# Tuning a Minibinder's Side Chains

Our target is 5-carboxymethyl-2-hydroxymuconate Delta-isomerase from Hyphomicrobiales.

Target sequence: MPHFVIEYSARSETSPAIDFAVLMEQLGQAAADTGVVKLEDIKLRSIPFESFRLNDGSRSFLHLTVSLLAGRTPQQKAALALTCRATLVSLCPDINAVSVDIRDMDSHAYKKRVAKNRSLLT

Starting binder: NGRERELERQIRETVARMLSLPRQVTDLAKQGSGDSIARQVEDLQQQYNAADDRLGRLKAQLAAV

Computed backbone of the complex, before any changes:
């Protein structure tokens, strides 16, 4: 069950506001197109940072962490990571520093529960 | 001006190449994970990083126009 967490510079002198609805939709689809993860399993969210410092002189950042159950090959993770980085760079051309990290979750320790909604057929 | 338009053209071409490389890595990853595939994936990742560096240089040149 992959978790996509986007940490980003909320206010920058040089960065326009990010349309996260579009970004999350397109990032999720691009990730699913690799075949490494299923679209229906992807959970995305973002965290703004109003205070931040980048010592290389960059004025903005966006960092994606993808946490997924262990068992993918290094090549599958490379494909996912590169696809996500390329997608983010394309959608956020004014962000100075874009990075992606893929992390394995322990298959014995990660548990999830999804309750069904009673109110809708969906 | 002509220099500005030429730099913008090269930027678009570099971005298009960068967008094509992740699919190539994806296709290799579907073939397996042996040593030959691992080396090809590493080569494509290095090609992407070189294109990204070139994009940065082109953007810097455009900003200086």

Every structure and outcome we discuss is a computed prediction, with nothing measured at the bench.

## Candidate 1

We begin on the binder's second helix, with tyrosine in place of Asn49, which hydrogen-bonds to target Arg85. The substitution appears to have no effect on predicted binding. Tyrosine rests against that arginine, perhaps making up for the lost bond. Our template, the best design so far, remains the starting binder.

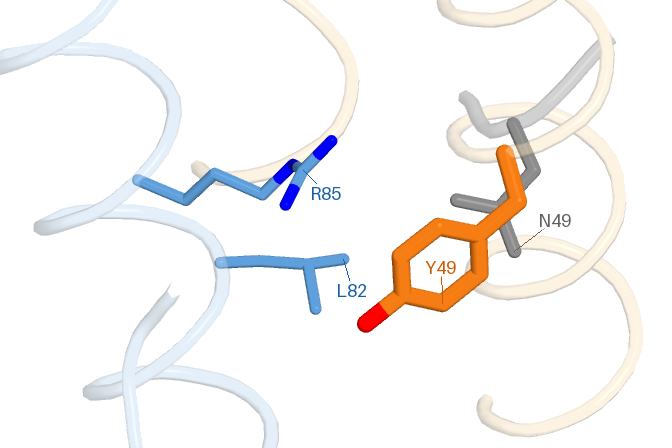
Tyrosine (orange) in place of Asn49 (gray), with target Leu82 and Arg85 (blue). Here and below, any dashes link polar atoms that lie close in one sampled model; the discussion ignores those that don't recur across predictions.

## Candidate 2

Next come glutamine in place of Leu19, serine in place of Gln45 and alanine in place of Asp52. Leu19, on the first helix, has no steady target partner; Gln45 grazes target Ala78, and Asp52 forms a salt bridge with target Arg85. This binder is predicted to underperform the template badly. It cannot be placed confidently on the target, so removing the acid is only a suspect.

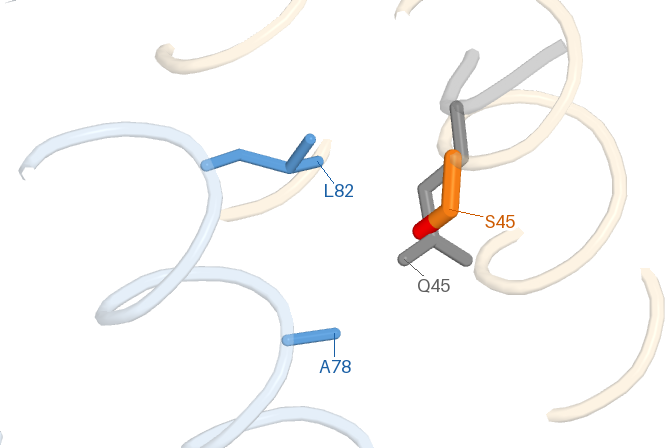
Serine in place of Gln45, with target Ala78 and Leu82.

## Candidate 3

Now take glutamine in place of Leu19, glutamate in place of the bridging Asp52, and leucine in place of Ser33, a loop residue against target Thr73. The prediction is that these are likely detrimental to binding. Yet both contacts survive and position 19 stays unengaged, leaving the decline unexplained.

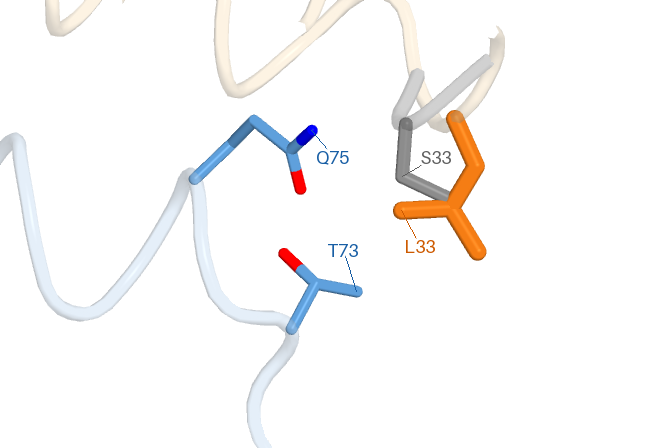
Leucine in place of Ser33, with target Thr73 and Gln75.

## Candidate 4

What about methionine in place of Asp52, the partner of target Arg85, on its own? This variant is expected to be less able to bind. Methionine only brushes target Arg85 and Val89, suggesting that a greasy chain cannot stand in for the charge pair.

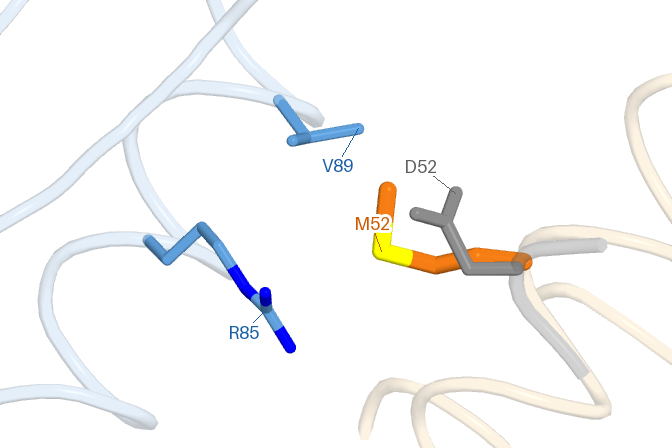
Methionine in place of Asp52, with target Arg85 and Val89.

## Candidate 5

Here we have valine in place of Met18, serine in place of Thr26 and tyrosine in place of Lys59. Only Thr26, on the first helix, has a steady partner, target Thr34. The combination appears to impair predicted binding severely. Serine keeps that contact and hydrogen-bonds to the Thr34 backbone, while the other two remain unengaged. Binder Tyr48 loses its packing against target Arg85, which may contribute, but we cannot blame any one substitution.

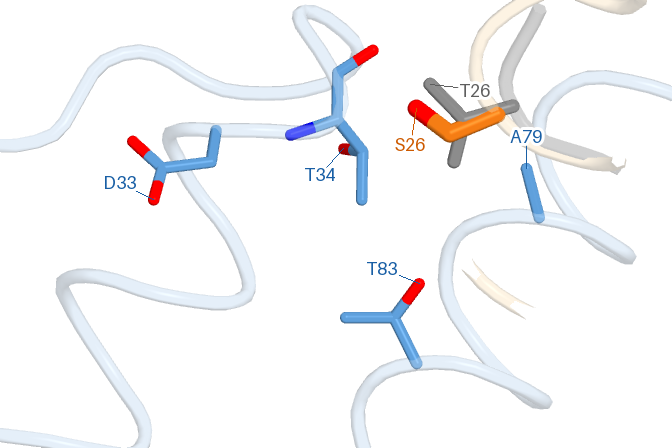
Serine in place of Thr26, with target Asp33, Thr34, Ala79 and Thr83.

## Candidate 6

Consider leucine in place of Thr26, histidine in place of Lys30 and threonine in place of Ser33. Thr26 leans on target Thr34, Lys30 skims it, and Ser33 meets target Thr73. This binder is computed to fall far short of the template. No reliable bound arrangement emerges, so we have no contacts to tell us why.

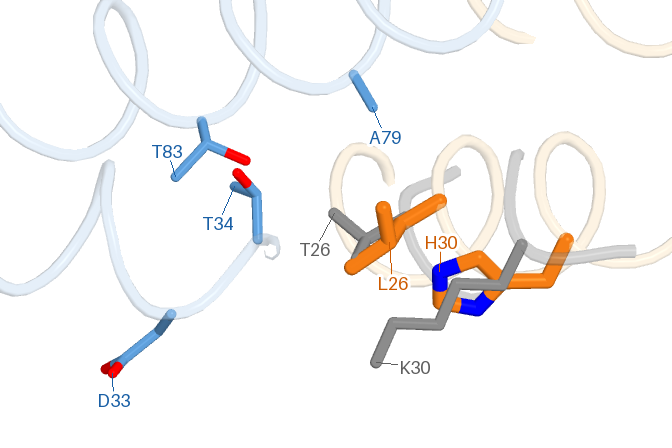
Leucine in place of Thr26 and histidine in place of Lys30, with target Asp33 and Thr34.

## Candidate 7

Now we put phenylalanine in place of Tyr48, whose ring reaches from the second helix to target Leu82, Arg85 and Ala86. The substitution is predicted to be highly beneficial for binding. The ring keeps those partners, and binder Met18, Leu19 and Gln45 now pack against target Val89, Ala86 and Ala78, respectively. Plausibly, shedding a hydroxyl that is costly to bury lets both helices settle onto this largely nonpolar patch. This becomes our template.

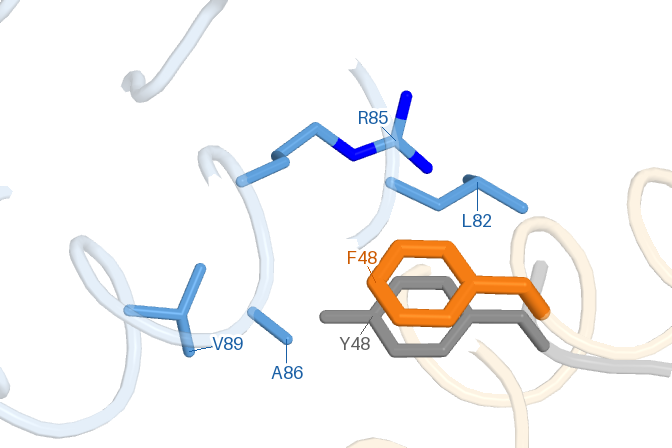
Phenylalanine in place of Tyr48, with target Leu82, Arg85, Ala86 and Val89.

## Candidate 8

On the same helix, we try phenylalanine in place of Ala38, which just reaches target Gln75. The variant is expected to leave the binder much less able to bind. The ring still only grazes Gln75, and binder Ser33 loses target Thr73. Perhaps the bulk displaces the neighboring loop.

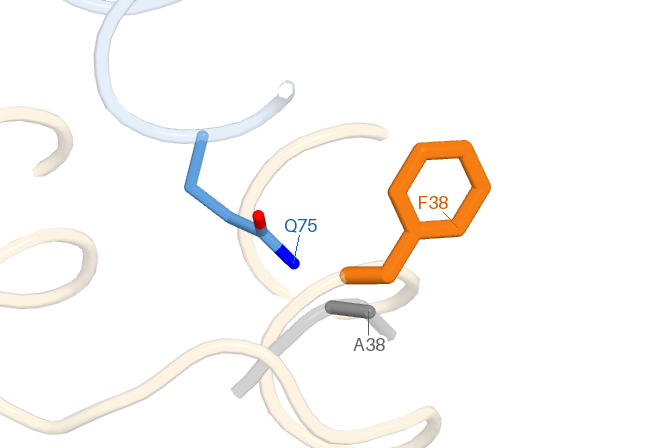
Phenylalanine in place of Ala38, with target Gln75.

## Candidate 9

We return to the hydrogen bond with target Arg85, with glutamate in place of Asn49. This appears to improve modelled binding. Glutamate forms a salt bridge with the arginine, and we can infer that charge attraction offers something neither asparagine nor tyrosine does. We carry it forward.

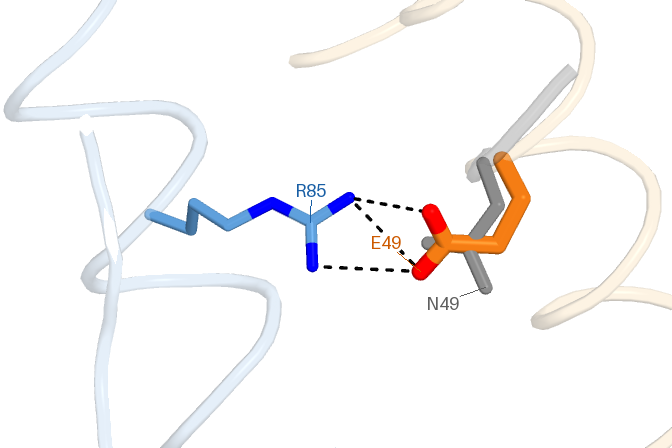
Glutamate in place of Asn49, with target Arg85.

## Candidate 10

Next is alanine in place of Thr26, which sits against target Thr34. This binder matches the template in predicted binding. Alanine keeps the contact, so a methyl group seems sufficient. The template retains threonine.

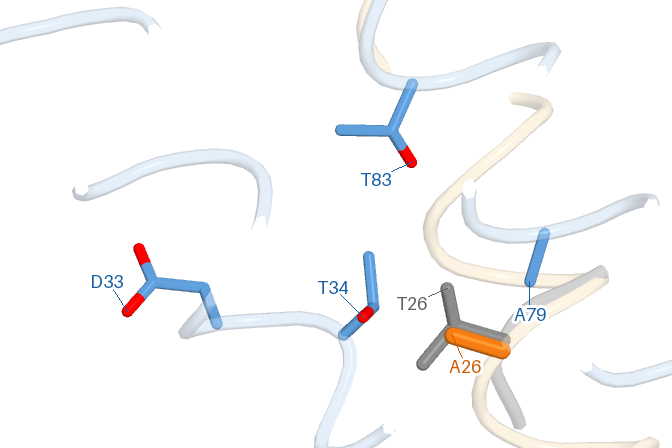
Alanine in place of Thr26, with target Asp33, Thr34, Ala79 and Thr83.

## Candidate 11

This candidate combines alanine in place of Pro22, methionine in place of Gln45 and methionine in place of Gln61. Pro22, in the first helix, contacts target Leu82 and Thr83; Gln45 now only skims target Ala78 and Leu82; Gln61 has no steady partner. The set is likely beneficial for computed binding.

Ala22 keeps proline's partners, Met45 settles against Ala78, and Met61 stays unengaged, although binder Met18 and Leu19 lose packing against target Val89 and Ser90, respectively. Alanine may make a more regular helix, and methionine may suit the nonpolar surface, but we cannot divide the credit. All three join the template.

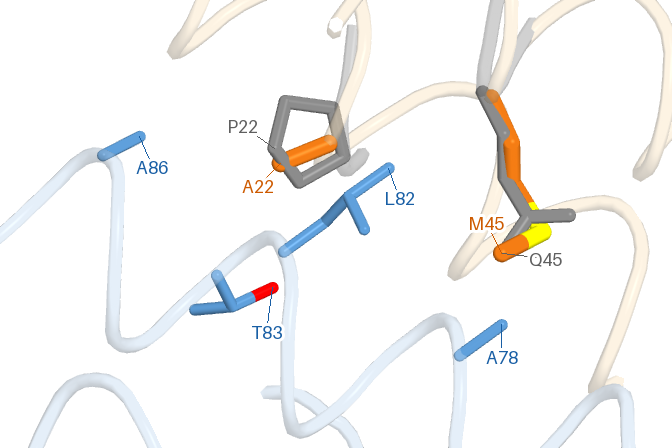
Alanine in place of Pro22 and methionine in place of Gln45, with target Ala78, Leu82 and Thr83.

## Candidate 12

Back in the loop, we try aspartate in place of Ser33, beside target Thr73. The variant is expected to be about as able to bind. The contact persists, suggesting that this spot tolerates a small acid without rewarding it. We keep serine.

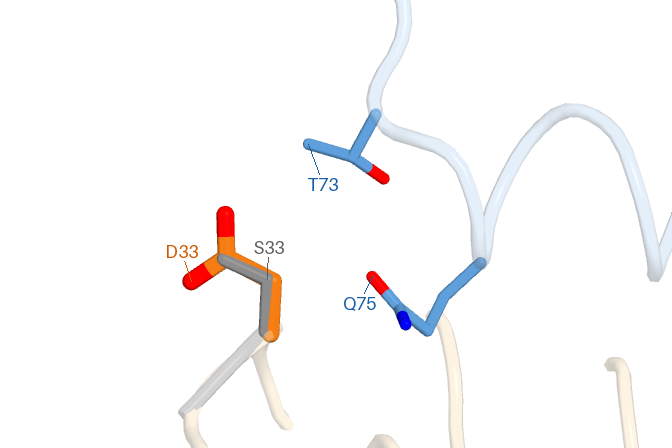
Aspartate in place of Ser33, with target Thr73 and Gln75.

## Candidate 13

Now come glutamine in place of Met18, histidine in place of Leu55 and serine in place of Lys59. Met18 brushes target Ala86 and Val89, Leu55 also brushes Val89, and Lys59 in this template hydrogen-bonds to the backbone of target Pro93. Together they appear to impair predicted binding sharply.

Gln18 and His55 make only glancing contacts, Ser59 loses the backbone bond, and binder Glu49 loses its bridge to target Arg85. Those losses may explain the drop, though no substitution is isolated.

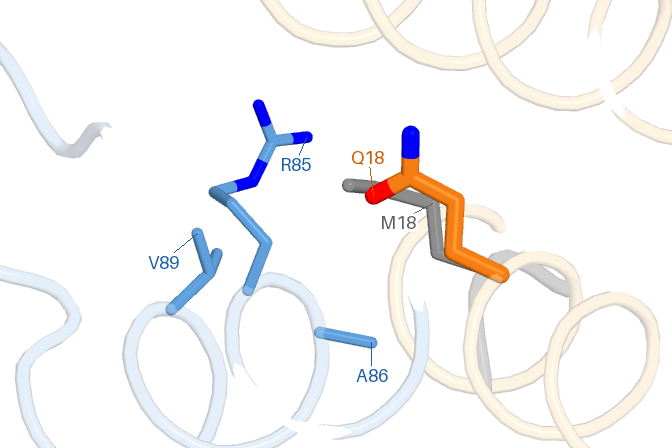
Glutamine in place of Met18, with target Arg85, Ala86 and Val89.

## Candidate 14

Take glutamate in place of Met45, which lies against target Ala78. This binder is predicted to roughly match the template. Glutamate only grazes target Ala78 and Leu82, so methionine's closer packing seems dispensable. The template stays unchanged.

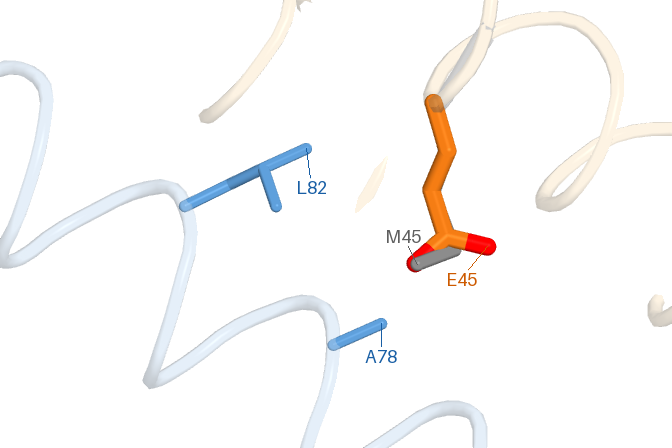
Glutamate in place of Met45, with target Ala78 and Leu82.

## Candidate 15

On the current template, we revisit alanine in place of Thr26, still against target Thr34. The substitution is likely neutral for modelled binding. The contact again survives, suggesting that threonine's hydroxyl adds little. Threonine stays.

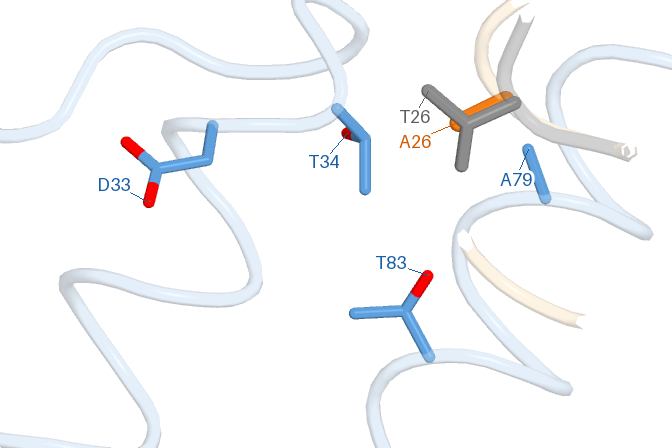
Alanine in place of Thr26, with target Asp33, Thr34, Ala79 and Thr83.

## Candidate 16

Here is tryptophan in place of Lys30, a first-helix residue lightly touching target Asp33 and Thr34. The variant is expected to leave the binder about as able to bind. Tryptophan hydrogen-bonds to the Thr34 backbone and lies against target Gly35, Val36 and Gln76, but binder Ser33 loses target Thr73. The gains and the loss may cancel, and we keep lysine.

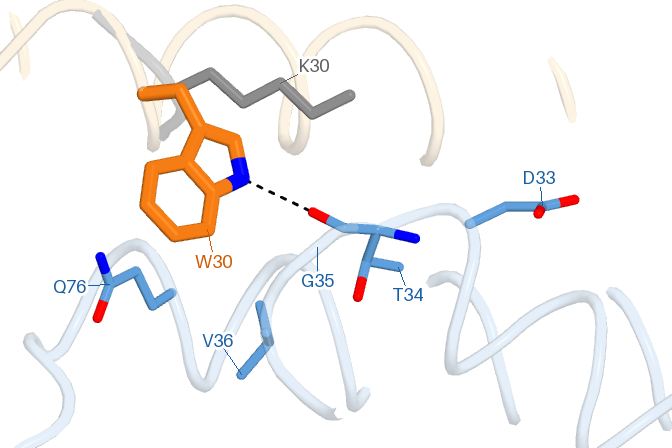
Tryptophan in place of Lys30, with target Thr34, Gly35, Val36 and Gln76.

## What this target wants

Our best design is candidate 11, predicted to bind far better than the start through a confidently modelled interface. It carries Ala22, Met45, Phe48, Glu49 and Met61.

Final binder: NGRERELERQIRETVARMLSLARQVTDLAKQGSGDSIARQVEDLMQQFEAADDRLGRLKAMLAAV

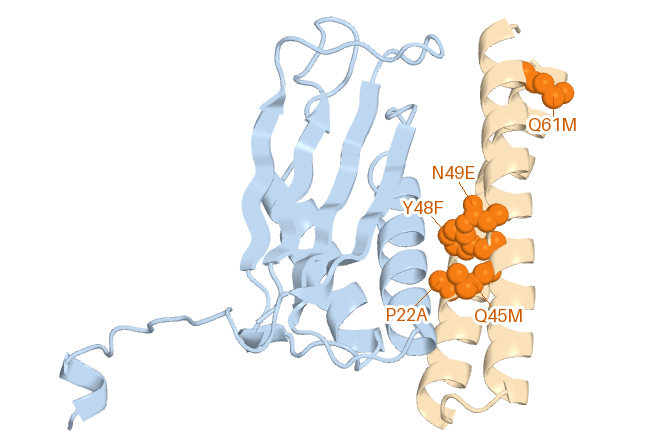
The final complex, with the target pale blue, the binder pale orange and the substituted side chains as orange spheres.

The predictions favor a binder built around target Leu82, Arg85 and Ala86. On the binder, that means phenylalanine rather than tyrosine at 48, with acids at 49 and 52 to pair with the arginine.

Around this center, binder Val15, Leu19, Ala22, Val25, Ala29, Val41 and Met45 lay nonpolar side chains along the target helix, while Lys59 reaches the backbone of target Pro93. Ala22 and Met45 are favored only as part of a group, and position 45 also accepts glutamate. Small side chains suffice at binder positions 26 and 33.

The predictions argue against a bulky ring at 38 and against giving up the charge at 52. And extra contacts at the edge, like those of tryptophan at 30, need not improve predicted binding.